The starting design is a nanobody that sits against a patch of strands and loops on its target, a tRNA-(guanine-N1)-methyltransferase from Desulfitibacter. All structures and binding effects described here are model predictions, and none is an experimental finding.

Target sequence: MKVTDEKSLVEKVPFRAKIDGEPIIIIKVEDELFALHNQCPHLGCALHKGELEGYFLKCPCHDWIFDIRTGEFIDATEIKLPLYQTKIEEGTVYIFKEGRVD

Starting nanobody: EVQLVESGGGLVQPGGSLRLSCVGSGRTFSIIASGWYRQAPGQEPEFLARIIVFGSIEYADSVKGRFTISRDLAKSTVYLQMDYLKPEDTAVYYCNAELHPNYADAWGQGTQVTVSS

Residues are numbered sequentially along each chain, without an antibody numbering scheme. In the binder's CDR1, Phe29 lies against the target loop containing Gly54 and Tyr55, Ser30 hydrogen-bonds to target Arg69, and Ile32 touches target Phe56 and Ile74. In CDR2, Val53 and Phe54 rest on the target's strands. The framework residues Arg71 and Leu73 meet target Glu53, the arginine through a salt bridge, and His100 of CDR3 hydrogen-bonds to target Glu72.

Each step edits the parent, meaning the best design so far. Edited residues always belong to the binder, and the partners they contact belong to the target.

The first step combines Phe29Tyr, Ser30Asn and Val53Pro. Phe29 touches target Lys12, Val29, Glu30, Gly54 and Tyr55, and shares a backbone hydrogen bond with Tyr55. Ser30 bonds to Arg69, and Val53 rests on Glu53, Phe56 and Ile65. When these edits are applied, contact with the target should weaken greatly, and the parent stays. The variant cannot be placed reliably. Proline restricts the backbone and might distort CDR2, but no edit can be singled out.

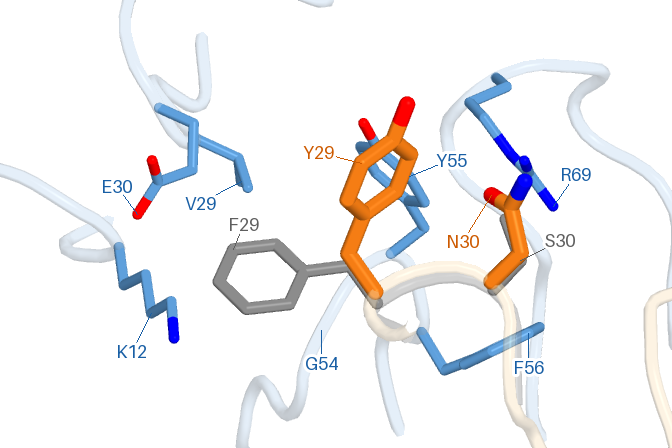
Phe29Tyr and Ser30Asn laid onto the parent's pose near target Lys12, Glu30, Tyr55 and Arg69, with old side chains gray, new ones orange and target residues blue. Throughout, dashed lines are the polar contacts of just the one model drawn; the text goes by what most predictions agree on, which may be fewer bonds.

Next, His100Arg replaces the CDR3 histidine that hydrogen-bonds to target Glu72. Binding-wise, the variant is predicted to be about unchanged, and it is not adopted. The arginine loses that bond and sits close to target Arg69, another positive charge. A nearby acid thus does not guarantee a salt bridge, and the contacts do not explain why the swap costs so little.

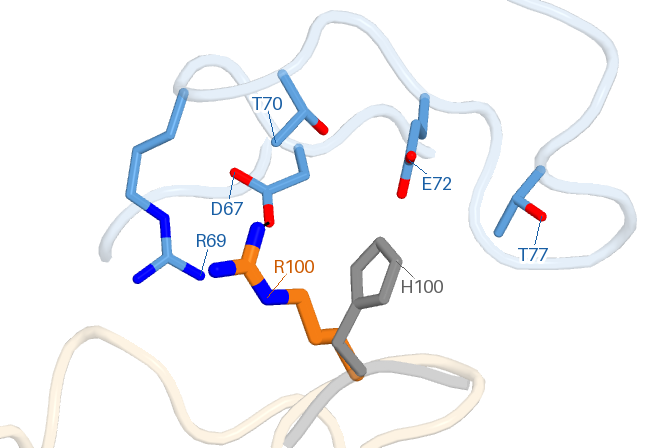
His100Arg with target Asp67, Arg69 and Glu72.

Phe54His changes a CDR2 residue that touches target Glu51, Leu52, Glu53, Phe56, Leu57, Lys58 and Ile65, and whose backbone hydrogen-bonds to Glu53. The edit is predicted to render the binder far less potent at binding the target, and it is dropped. No dependable pose emerges. Histidine keeps a flat ring, but a smaller, more polar one, probably a poor match for the target's hydrophobic side chains and the carbon stems of its charged ones.

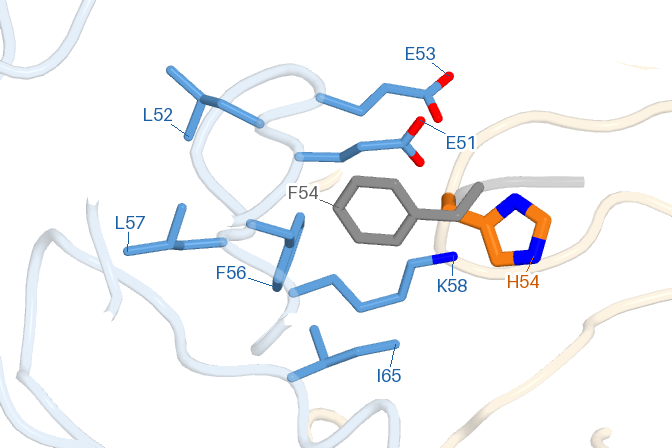
Phe54His with target Glu51, Glu53, Phe56, Lys58 and Ile65.

Phe54Leu puts a branched, nonpolar side chain where the same ring covers the strands. Compared with the parent, the predicted binding is far worse, so phenylalanine remains. The variant's position on the target is uncertain. Hydrophobicity alone appears insufficient, perhaps because leucine lacks the ring's reach and flat face.

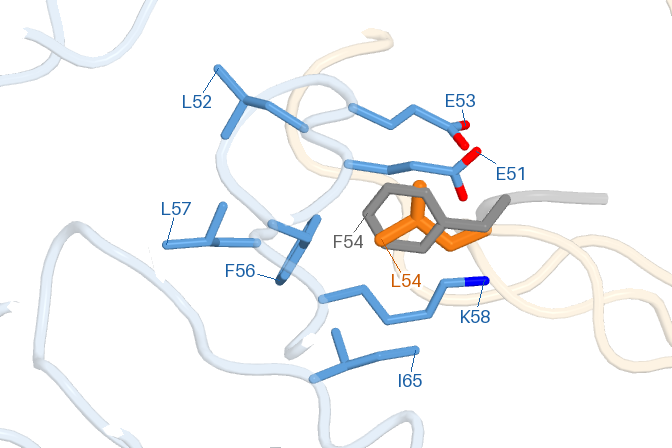
Phe54Leu with target Leu52, Phe56, Leu57 and Ile65.

The following step joins Val53Gly, Phe54Met and Asn102Tyr. Val53 and Phe54 share target Glu53, Phe56 and Ile65 as partners, while Asn102 in CDR3 only grazes Thr77. With these edits applied, contact should weaken sharply, and the set is discarded. There is no trustworthy pose. Removing the valine side chain and the neighbouring ring plausibly undermines CDR2's fit, though the separate effects are unknown.

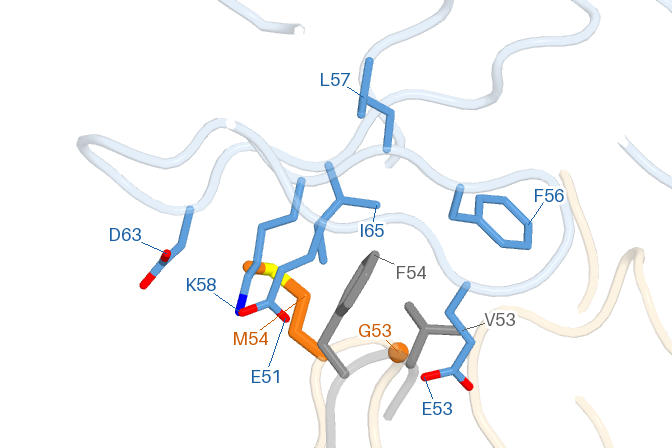
Val53Gly and Phe54Met laid onto the parent's pose near target Glu53, Phe56 and Ile65.

Phe54Lys places a positive charge where the ring meets target Glu51, Glu53 and Lys58. In predicted binding the variant is severely impaired, and the parent stands. It finds no convincing placement. Although lysine could in principle pair with a glutamate, a thin, charged chain probably cannot replace a broad nonpolar surface.

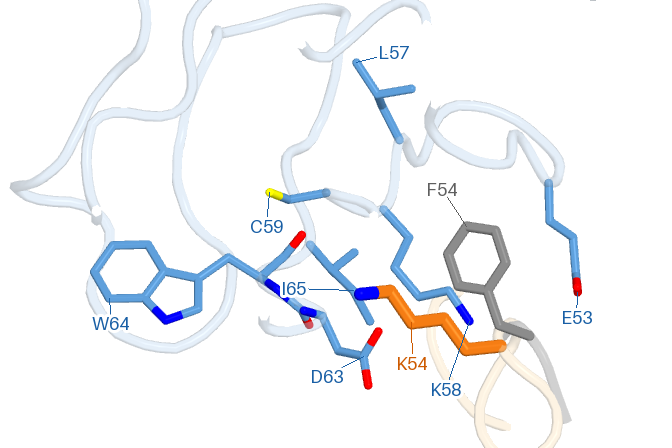
Phe54Lys laid onto the parent's pose near target Glu53, Lys58, Asp63 and Ile65.

Phe29Tyr, Ser30Gly and Asn102His come next. Phe29 lies against the target's Tyr55 loop, Ser30 bonds to Arg69, and Asn102 brushes Thr77. Together the edits are expected to make the binder more potent, and this variant becomes the parent. Tyr29 keeps the old contacts and adds hydrogen bonds to target Lys12 and Glu30. Gly30 gives up the serine's bond and only skims Tyr55, Phe56 and Arg69, while His102 rests against Thr77 and hydrogen-bonds to it. Any of these changes could contribute. Since Phe29Tyr also appeared in the first step, that loss probably involved its companion edits.

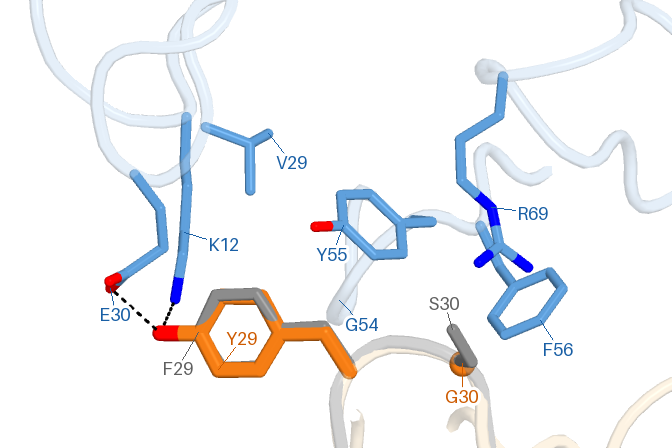
Phe29Tyr and Ser30Gly with target Lys12, Glu30, Tyr55 and Arg69.

The next step applies Ile31Leu, Pro101Ala and His102Asp. Ile31 in CDR1 lightly touches target Phe56, Pro101 lies against Ile74 and Thr77, and His102 bonds to Thr77. Against the new parent, modelled binding is far worse, and none of the edits is kept. The pose is unresolved. Losing proline may loosen CDR3, and aspartate brings negative charge to an acidic region of the target, but neither explanation is tested alone.

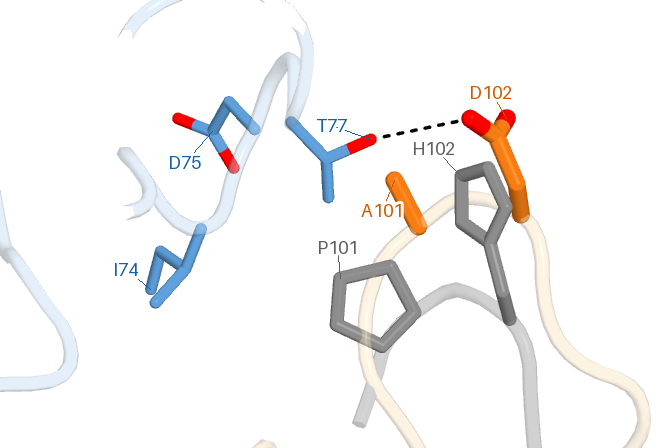
Pro101Ala and His102Asp with target Ile74, Asp75 and Thr77.

Gly30Pro, Ile32Leu and Phe54Leu are then made together. Gly30 skims target Tyr55, Phe56 and Arg69, Ile32 contacts Phe56 and Ile74, and Phe54 spans the strands. Once they are applied, contact should weaken greatly, so the parent is retained. No reliable pose is found. Phe54Leu was already damaging by itself and could account for the result, which therefore says little about the CDR1 edits.

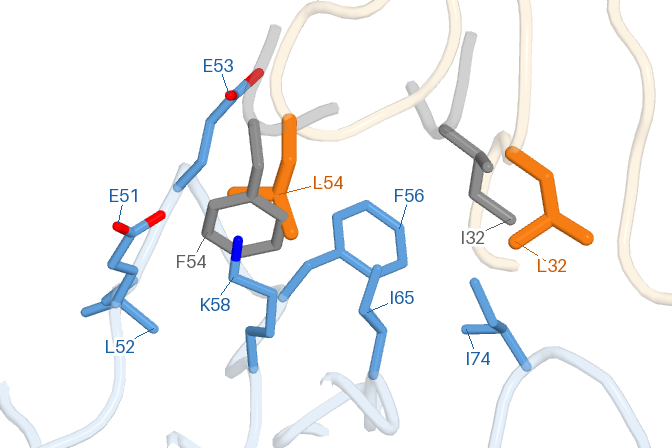
Ile32Leu and Phe54Leu with target Glu53, Phe56, Ile65 and Ile74.

Phe54Ser trades the ring beside target Phe56, Leu57 and Ile65 for a short side chain bearing a hydroxyl. Binding-wise, the variant is predicted to be heavily impaired, and it is set aside. It has no well-defined placement. Serine presumably leaves most of that surface uncovered.

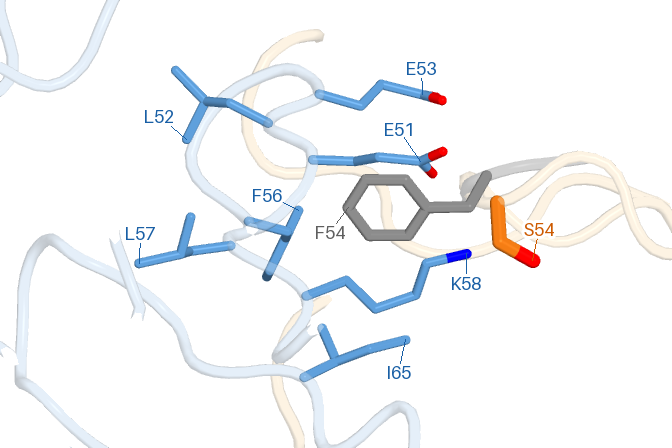
Phe54Ser laid onto the parent's pose near target Phe56, Leu57 and Ile65.

Phe54Val offers the same strand surface a compact hydrophobic residue in place of the ring. The edit is predicted to leave the binder much less potent, and it is not carried forward. The pose is again uncertain. Valine is nonpolar but probably too short to span the site.

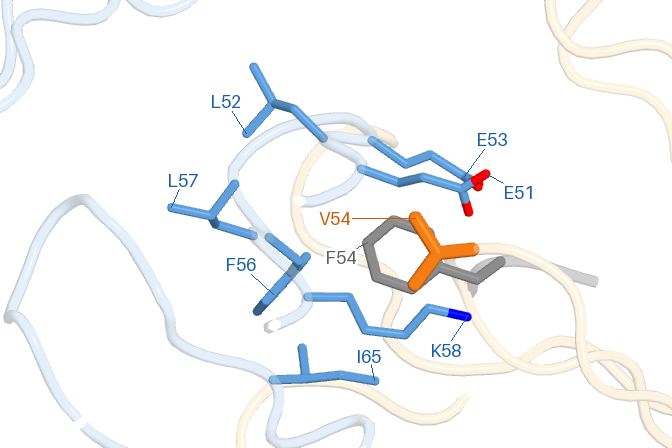
Phe54Val with target Glu51, Phe56, Lys58 and Ile65.

Another step combines Tyr29Phe, Ile52Ser and His102Ser. Tyr29 hydrogen-bonds to target Lys12 and Glu30, Ile52 in CDR2 has no lasting target contact, and His102 bonds to Thr77. Relative to the parent, predicted binding is far worse, and the parent stays. The variant cannot be positioned with confidence. Phenylalanine at 29 was compatible with the starting pose, so suspicion falls more on the serines. Ile52 might support CDR2 from within, but this step cannot establish that.

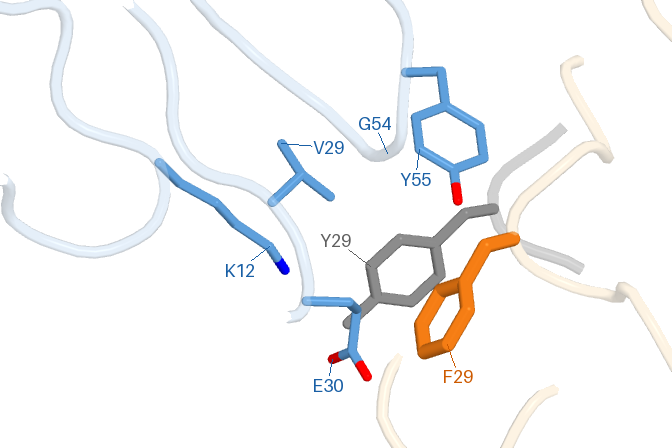
Tyr29Phe laid onto the parent's pose near target Lys12, Glu30 and Tyr55.

Tyr29Leu removes the ring that touches target Lys12, Val29, Glu30, Gly54 and Tyr55, along with the hydroxyl that bonds to Lys12 and Glu30. When it is applied, binding should strengthen, and the variant becomes the parent. Leu29 still lies against Glu30, Gly54 and Tyr55 and keeps the backbone bond to Tyr55. The contacts with Lys12 and Val29 disappear, as do the side-chain hydrogen bonds and a bond from binder Arg27 to target Tyr55. These losses do not explain the gain. They do suggest that tyrosine's bonds are dispensable, as exposed hydrogen bonds often are because water competes for them.

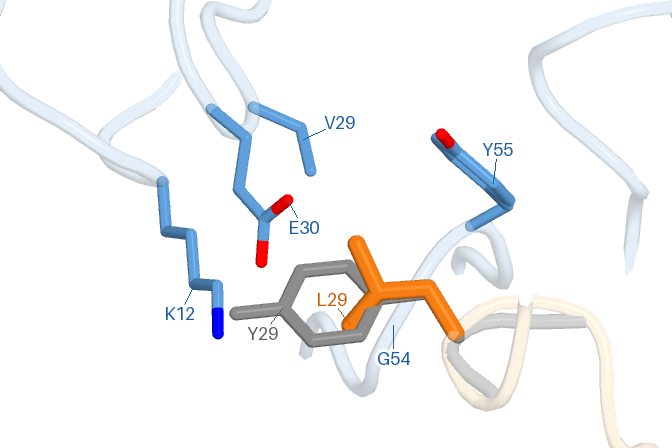
Tyr29Leu with target Lys12, Val29, Glu30, Gly54 and Tyr55.

Phe54Val is now tried on the Leu29 parent, where the ring still spans the strands from target Glu51 to Ile65. In predicted binding the variant is impaired, though less severely than on the earlier parent, and it is dropped. This time there is a pose to inspect. Val54 keeps the backbone bond to Glu53 and touches Glu51, Lys58 and Ile65, but no longer lies against Leu52, Glu53, Phe56 or Leu57. That supports the inference that phenylalanine's broad coverage matters.

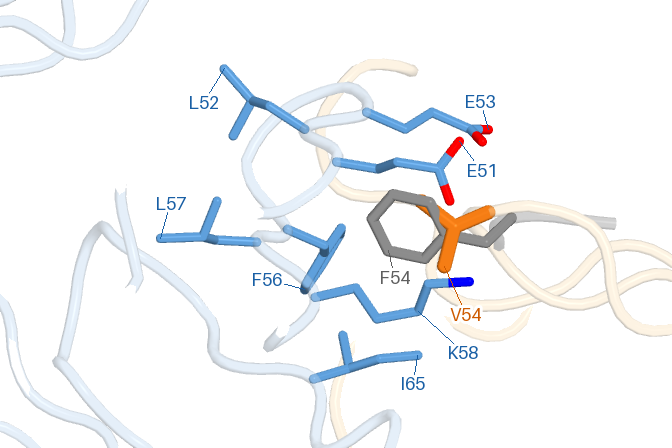
Phe54Val with target Glu51, Leu52, Phe56, Leu57, Lys58 and Ile65.

Phe54Tyr adds a hydroxyl to the ring, which in the parent reaches target Leu52 and Leu57. The edit is predicted to render the binder far less potent, so it is not kept. Tyr54 hydrogen-bonds to the backbone of Glu51, Glu53, Phe56 and Lys58, but loses contact with both leucines. CDR3 shifts too: His100 leaves Glu72 for Phe56, Asp67 and Arg69, while Pro101 and His102 no longer rest on Thr77. The hydroxyl may keep the ring from seating fully and so displace the binder, at a cost the new bonds do not repay.

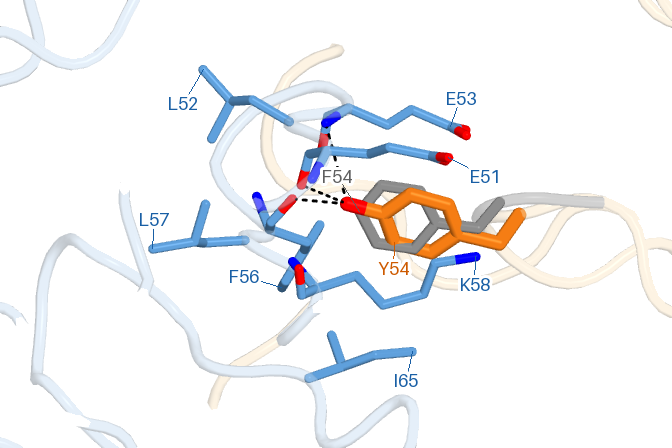
Phe54Tyr with target Glu51, Leu52, Glu53, Phe56, Leu57 and Lys58.

Phe54Arg substitutes a long side chain with a flat, charged tip for the ring between target Glu51, Glu53 and Lys58. Set against the parent, it is predicted to bind far worse, and phenylalanine stays. No credible pose results. As with lysine, the nearby acids apparently cannot compensate for putting charge on this site.

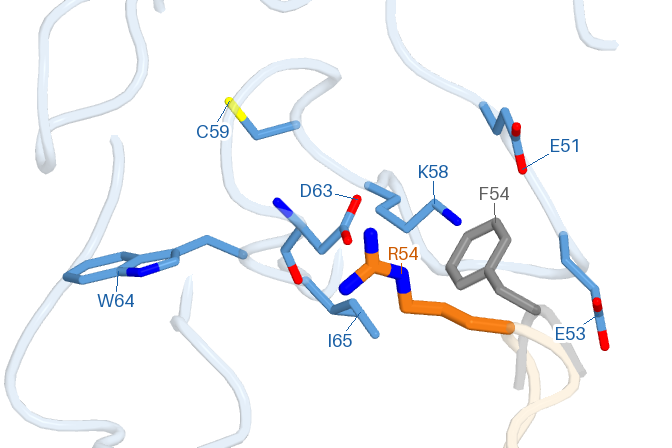
Phe54Arg laid onto the parent's pose near target Glu51, Glu53, Lys58 and Asp63.

Glu98Leu changes a CDR3 residue that has no persistent contact with the target. With this edit applied, binding should strengthen, and the variant becomes the parent. Leu98 makes no lasting contact either, so the contacts offer no explanation. Leucine might steady CDR3, or removing a negative charge might ease the approach to an acid-rich surface, but both ideas are conjecture.

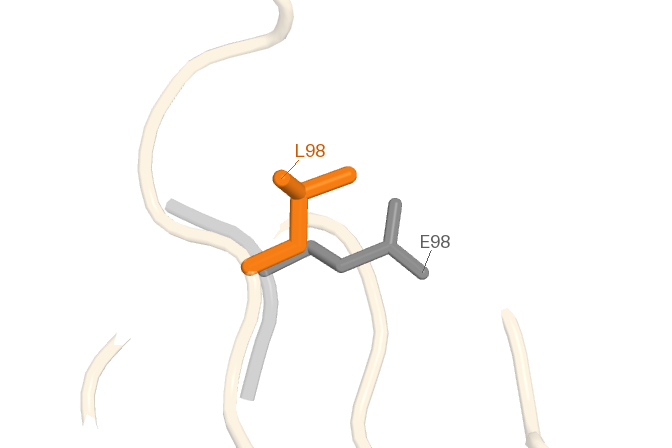
Glu98Leu, with no target residue close enough to be drawn.

That variant is the best design overall, differing from the start by Phe29Leu, Ser30Gly, Glu98Leu and Asn102His. It is predicted to bind far better than the starting nanobody, although confidence in its modelled interface is only moderate.

Final nanobody: EVQLVESGGGLVQPGGSLRLSCVGSGRTLGIIASGWYRQAPGQEPEFLARIIVFGSIEYADSVKGRFTISRDLAKSTVYLQMDYLKPEDTAVYYCNALLHPHYADAWGQGTQVTVSS

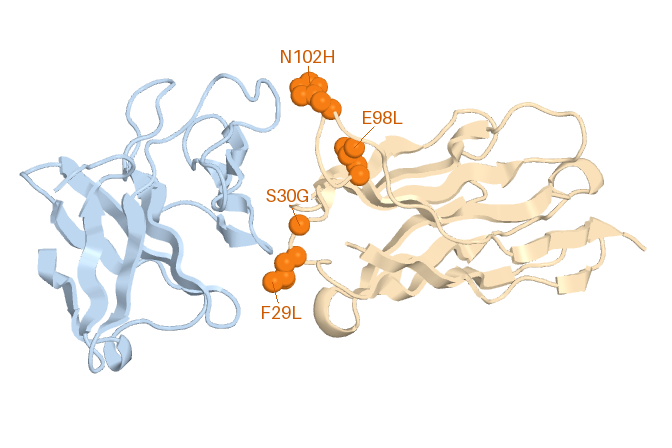
The whole final complex, with the target pale blue, the binder pale orange and the side chains that differ from the start as orange spheres.

Above all, the predictions favor phenylalanine at binder position 54, laid across the target's strands and reaching Leu52, Phe56, Leu57 and Ile65. At binder position 29 they favor a hydrophobic side chain against target Glu30, Gly54 and Tyr55, with the backbone bond to Tyr55 intact and leucine preferred to tyrosine. Leucine is also preferred to glutamate at 98, away from direct contact.

The best design surrounds these contacts with nonpolar Ile32 and Val53 on target Phe56, Arg71 and Leu73 on target Glu53, and Pro101 and His102 on target Thr77. It also has glycine at 30, though none of these residues was tested alone. His100 bonds to target Glu72, and arginine there brings no predicted benefit. The clearest things to avoid are smaller, polar or charged residues at binder position 54, even the closely related tyrosine, and any assumption that extra hydrogen bonds must improve predicted binding.